Changes to a minibinder against a Dactylosporangium STAS domain-containing protein

The target was a STAS domain-containing protein from Dactylosporangium.

Target sequence: MGSDLTADREVTRGGPGPVRVTVRLRGLVDLGTQPILERALDEALAVRDVGEIEVDLSGLTLLDSTGIATILHAYRRGATRHIRVRAHGSTGMVHRVLDITGVLAVLTAED

Starting binder sequence: SVDEFLRLHEKGKARFEREKPRNPGEGKALFRRIVEERYRDDPDFPEIRRLAEEVLEEMKSLPFGRQFISAFLVHFEGAIRRLRRRR

In silico complex, binder last:
């Protein structure tokens, strides 16, 4: 109950390309805060005409396996609708976990 | 892969909820039991067991418990695939 997570959404409509949604995370993702992350991703996927969702991890100090699974579920749901879900900005322990599991490569893939 | 992470996450989560390890030591013991259950009859088991210990050492800076069991399993399966490609 001592954990805290905030998620801020920014919608960018530029150029002729698809709409981009940035979900900016601060704090920690664990069992107690996972619903906040899940809701933020669900709302991002529901943005009209969204084609790209970018998860900014730079404010996270912890991302556990449940949080990773939550992001990957959004990734899969997006893929079936041609919405690209990516992530950036991980540092410290968060970066290490994403790297060692191979998830970082998936969420940072170019092209 | 994404599918592999999600599959191993669900298995690890279900196993963790059933066995309820209470501290990092019990979490590591659970990881070791999962490895033995899956690979005890594998001809490479001695090397596979050693790889499991290497994974535990490499990731010792992570909090043990339900939070990271899936990461340990995924990393371990990757190590197994690399071992088998050398053969």
């Amino acid at each position: 109950m001592g954990s805290d997570l905030t998620a801020d959404r920014e919608v960018t409509r530029g150029g002729p390309g698809p709409v981009r949604v940035t979900v900016r995370l601060r704090g920690l993702v664990d069992l107690g805060t996972q619903p906040i992350l899940e809701r933020a991703l669900d709302e991002a996927l529901a943005v009209r005409d969204v084609g790209e969702i970018e998860v900014d991890l730079s404010g996270l100090t912890l991302l556990d396996s449940t949080g990773i699974a939550t992001i990957l579920h959004a990734y899969r749901r997006g893929a079936t609708r041609h919405i690209r879900v990516r992530a950036h900005g991980s540092t410290g322990m968060v970066h290490r976990v994403l790297d060692i599991t191979g998830v970082l490569a998936v969420l940072t893939a170019e092209d | 892969s994404v599918d592999e992470f999600l599959r191993l996450h669900e298995k690890g989560k279900a196993r963790f909820e059933r066995e309820k390890p209470r501290n990092p030591g019990e979490g590591k013991a659970l990881f070791r039991r999962i490895v033995e259950e899956r690979y005890r009859d594998d001809p490479d088991f001695p090397e596979i067991r050693r790889l499991a210990e290497e994974v535990l050492e490499e990731m010792k800076s992570l909090p043990f418990g339900r939070q990271f069991i899936s990461a340990f399993l995924v990393h371990f399966e990757g190590a197994i695939r690399r071992l088998r490609r050398r053969r």

All the structures and binding outcomes described here were computed, and none was measured.

The first mutant, S1M, was predicted to boost binding and became the parent, the design on which further changes were made. Ser1, at the binder's amino terminus, had no lasting contact with the target, whereas Met1 lay against target Gly102 and Val106. The longer, nonpolar side chain probably covered surface that serine could not reach.

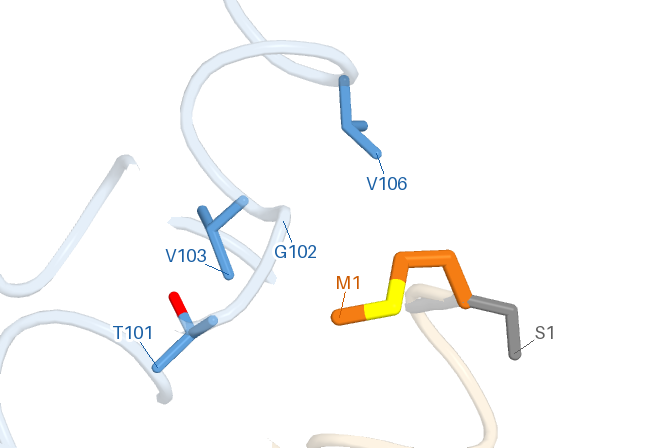
S1M, with the old side chain gray, the new one orange, and target Thr101, Gly102, Val103 and Val106 blue. Throughout, dashed lines are the polar contacts of just the one model drawn; the discussion ignores those that don't recur across predictions.

With A71V, in the binder's fourth helix, predicted affinity fell sharply. Ala71 had only grazed target Ser65, Val97 and Thr101, and the mutant could not be placed reliably on the target. There may have been too little room for a branched side chain.

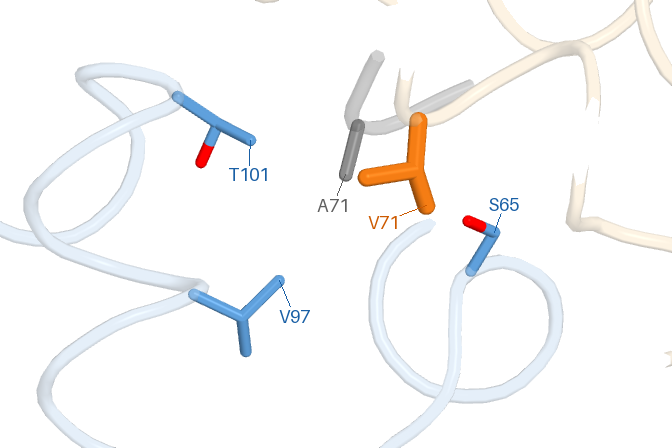
A71V laid onto the parent's pose, with target Ser65, Val97 and Thr101.

D3T, in the first helix, was predicted to destabilize the complex severely. Binder Asp3 had formed a salt bridge with target Arg76, and with neutral threonine no convincing binding arrangement emerged. The charge pair likely helped to anchor this helix.

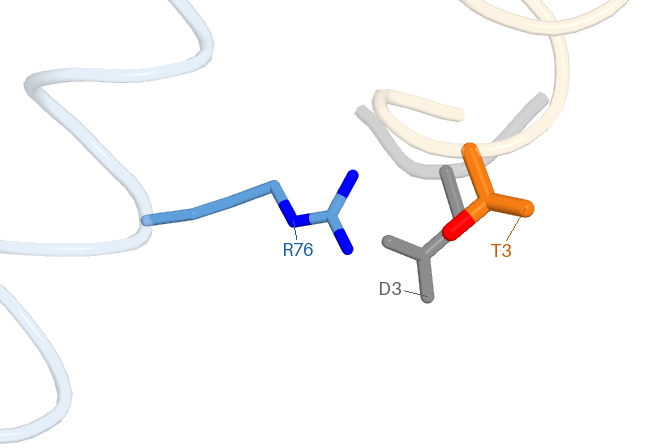
D3T beside target Arg76.

Next came F68W, in the fourth helix, and the modelled interface deteriorated badly. Phe68 had rested against target Leu62, Asp64 and Val97, while tryptophan left the binder's placement uncertain. Its larger ring system presumably did not fit the same space.

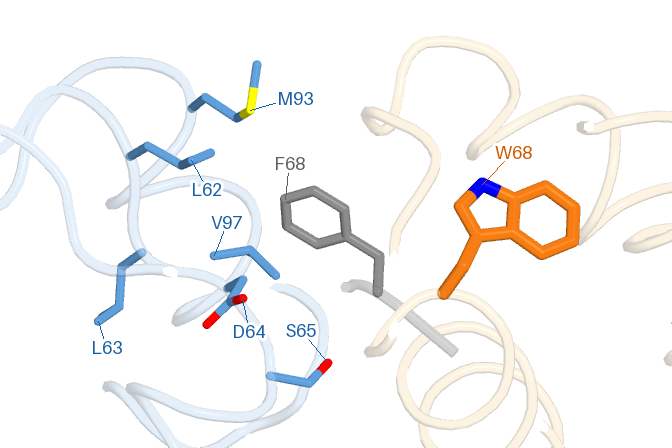
F68W superimposed on the parent's pose, near target Leu62, Asp64, Met93 and Val97.

For M59V/F68E, predicted affinity was lower than the parent's. Met59, in the third helix, had touched target Ile100, and Phe68 had covered the patch around target Leu62 and Val97. Neither replacement kept a stable contact, and binder Gln67 lost its hold on target Asp64 and Ser65. A carboxylate suits a largely nonpolar patch poorly, but the effects of the two changes could not be separated.

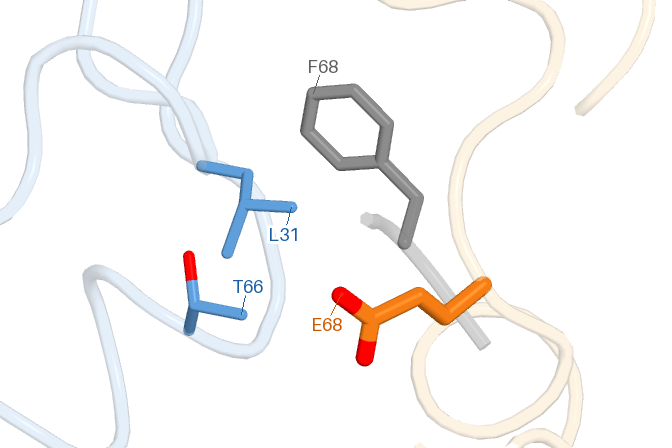
F68E with target Leu31 and Thr66, the parent laid onto the new pose.

I80R, in the fourth helix, was predicted to diminish binding. Neither side chain engaged the target directly. Elsewhere, binder Glu58 and Arg82 gained salt bridges to target Arg96 and Asp99, while binder Met59 and Leu62 came away from target Ile100 and Met93. The cost was presumably indirect, perhaps through altered packing of the binder's own helices.

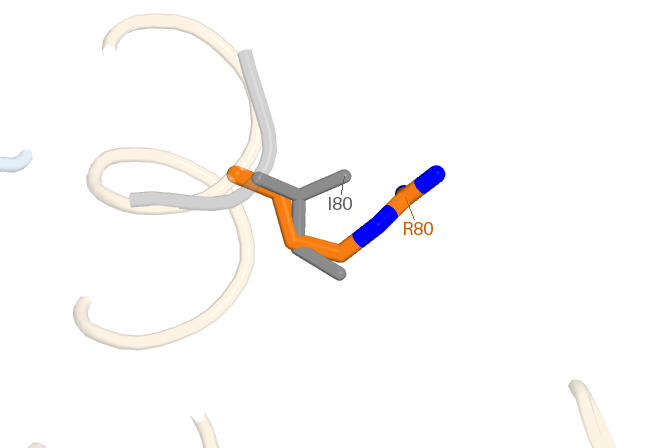
I80R, the parent overlaid on the new pose, with no target residue near enough to draw.

Q67N, at the start of the fourth helix, gave much lower predicted affinity. Gln67 had leaned on target Asp64 and made backbone hydrogen bonds with target Ser65. Asparagine keeps the amide but is a carbon shorter, and the mutant found no dependable position, suggesting sensitivity to reach or local backbone shape.

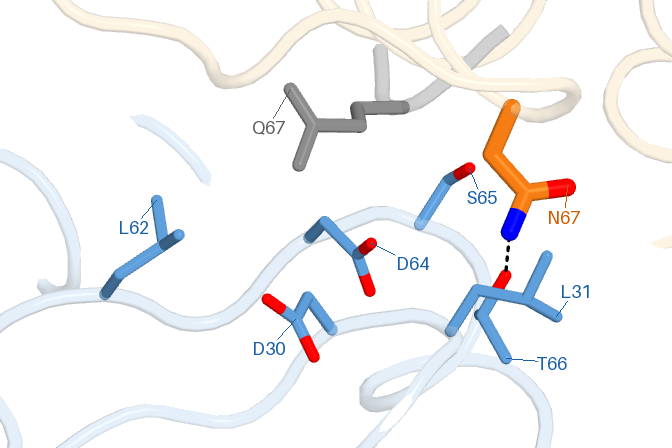
Q67N among target Leu31, Asp64, Ser65 and Thr66.

The modelled interface improved with A79L, and this change was carried forward. Ala79, in the fourth helix, had no consistent target partner, but Leu79 reached target Ile100, plausibly burying more nonpolar surface. The binder also shifted: its His9 gained a hydrogen bond to target Ser65, and its Glu58 traded a backbone hydrogen bond with target Arg96 for packing and a salt bridge. Binder Met59 and Leu62 lost their contacts.

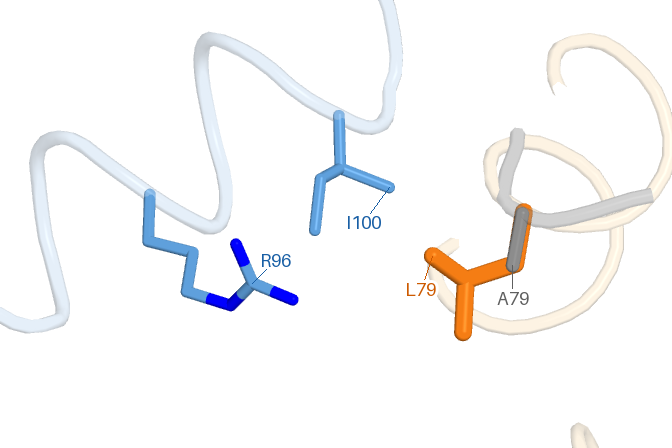
A79L with target Arg96 and Ile100, the parent laid onto the new pose.

Predicted affinity fell with G25E, in the second helix. Neither glycine nor glutamate made regular contact with the target, so the contacts offered no explanation.

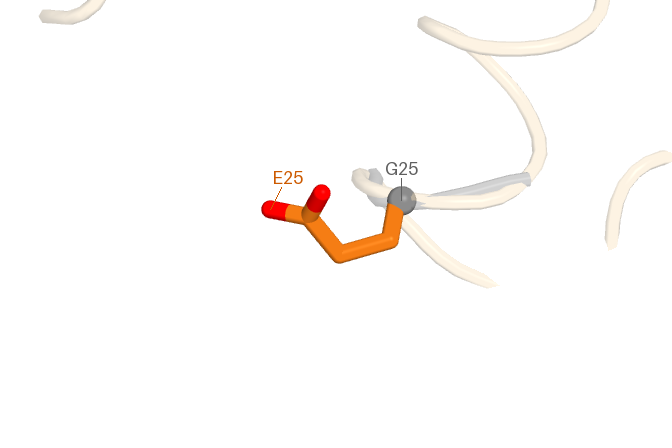
G25E, the parent superimposed on the new pose, with no target residue close enough to show.

The double change R66P/H75V was predicted to stabilize the complex, and this mutant became the parent. In the loop before the fourth helix, Pro66 met target Leu31 as arginine had. Within that helix, Val75 kept histidine's contact with target Ile100 and added target Val97, although binder Ala71 lost a backbone hydrogen bond to target Ser65. A stiffer loop, a better nonpolar fit, or both could have been responsible.

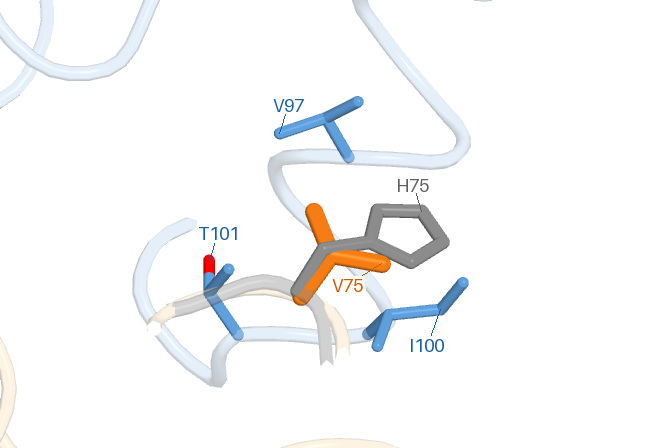
H75V facing target Val97, Ile100 and Thr101.

V2I, in the first helix, left predicted affinity essentially unchanged and was not kept. Like valine, isoleucine nestled against target Leu72, Tyr75, Arg76 and Val106, while binder Leu6 lost touch with that arginine. The extra carbon apparently offered no net benefit.

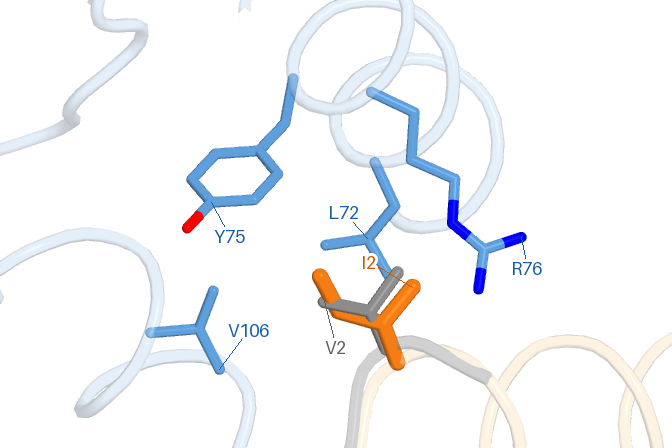
V2I against target Leu72, Tyr75, Arg76 and Val106.

With Q67L, the modelled interface deteriorated. In this parent, Gln67 only brushed target Leu31, Asp64, Ser65 and Thr66. Leucine settled against Thr66, but a purely nonpolar side chain may have been a poor match for this mostly polar stretch.

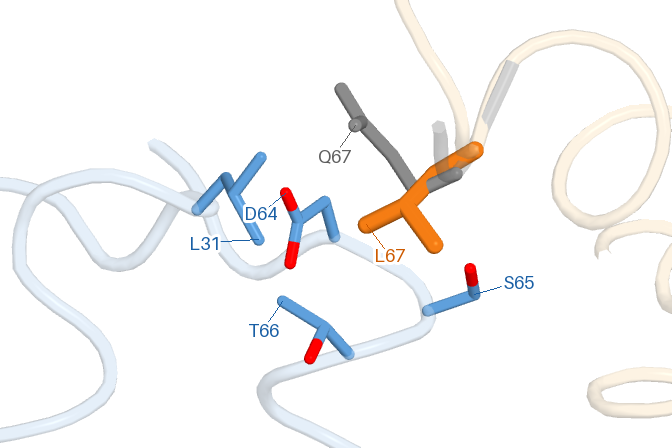
Q67L near target Leu31, Asp64, Ser65 and Thr66.

V2I/R82F was predicted to diminish binding greatly. Ile2 retained valine's partners. Arg82, late in the fourth helix, had lain against target Asp99 and Ile100, forming a salt bridge with the aspartate and a hydrogen bond to its backbone, and phenylalanine preserved none of this. Since V2I alone had been neutral in the same parent, losing the arginine was the likely cause.

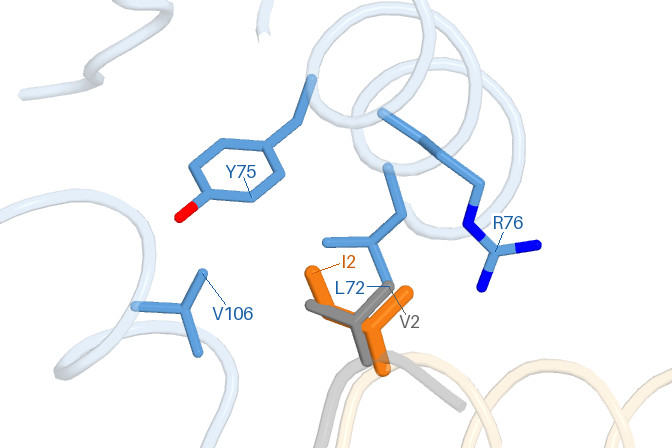
The V2I change of the double mutant, with target Leu72, Tyr75, Arg76 and Val106.

V74Q, in the middle of the fourth helix, lowered predicted affinity. Val74 had sat against target Thr101, whereas glutamine merely skimmed it and target Ser65, and binder Phe5 lost contact with that serine. A compact nonpolar group seemed to fit better than a flexible amide.

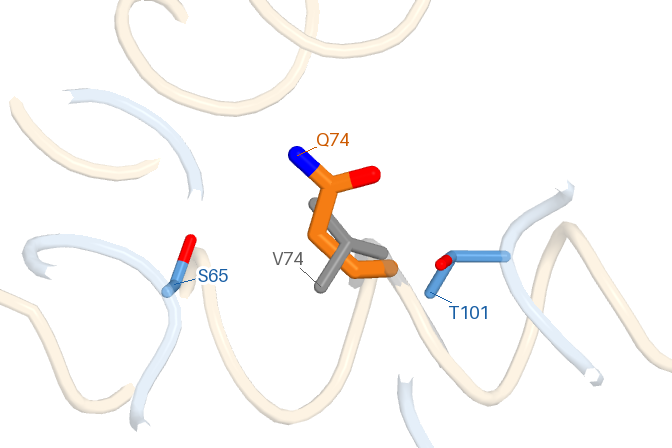
V74Q beside target Ser65 and Thr101.

On the same helix, S70R was predicted to destabilize the complex substantially. Ser70 had made only glancing contact with target Ser65. Arginine gained a hydrogen bond to target Thr66, but binder His9 lost its hydrogen bond to target Ser65, and binder Glu58 and Val75 parted from target Met93 and Val97, respectively. Accommodating the bulky side chain probably disturbed the wider fit.

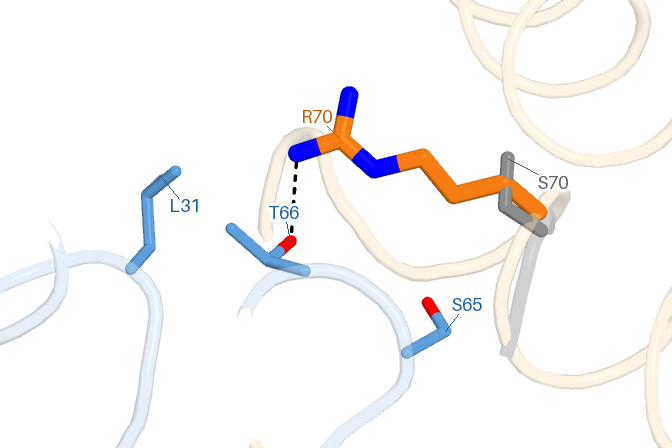
S70R with target Leu31, Ser65 and Thr66.

With A71S, predicted affinity rose, and the change was kept. Where Ala71 had scarcely met target Ser65, Ser71 formed hydrogen bonds with it involving both backbone and side-chain groups. Taken with A71V, this suggested a tight site that had room for a small hydroxyl but not for a branched side chain.

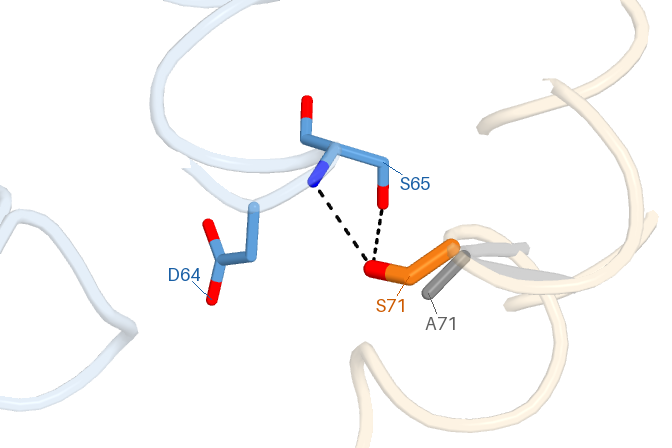
A71S next to target Asp64 and Ser65.

That mutant was the best design overall, carrying S1M/R66P/A71S/H75V/A79L. Its predicted affinity was far higher than the starting binder's, and its interface was modelled with confidence.

Final binder sequence: MVDEFLRLHEKGKARFEREKPRNPGEGKALFRRIVEERYRDDPDFPEIRRLAEEVLEEMKSLPFGPQFISSFLVVFEGLIRRLRRRR

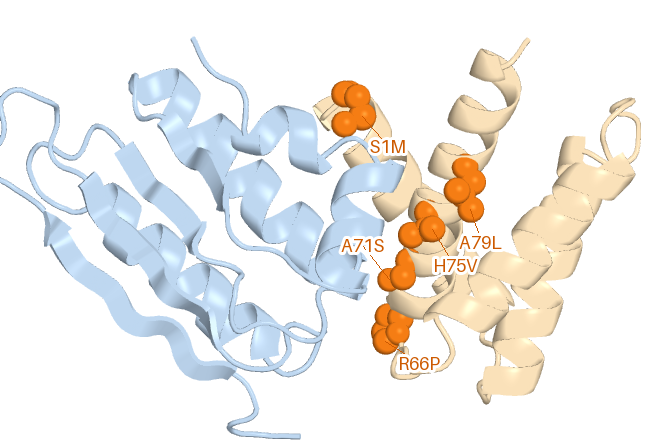
The whole final complex, with the target pale blue, the binder pale orange, and side chains that differ from the start as orange spheres.

So what did this target want from a binder? The predictions favored an interface carried mainly by the first and fourth helices. On the first, nonpolar Val2, Phe5 and Leu6 covered the surface around target Leu72, and the adjoining Met1 extended that cover to target Gly102 and Val106. On the fourth, aliphatic Val74, Val75 and Leu79 met the patch formed by target Val97, Ile100 and Thr101, while Pro66 in the preceding loop rested on target Leu31.

Around this packing, the predictions favored matched polar partners: acidic binder residues at positions 3 and 58 for target Arg76 and Arg96, arginine at 82 for target Asp99, and hydrogen bonds from binder His9 and a small Ser71 to target Ser65. They also favored keeping binder Gln67 and Phe68, along with Gly25 and Ile80 outside the contact surface. They argued against removing the charges at binder positions 3 and 82, putting bulky or branched replacements at 68, 70 or 71, and placing a long polar side chain at 74.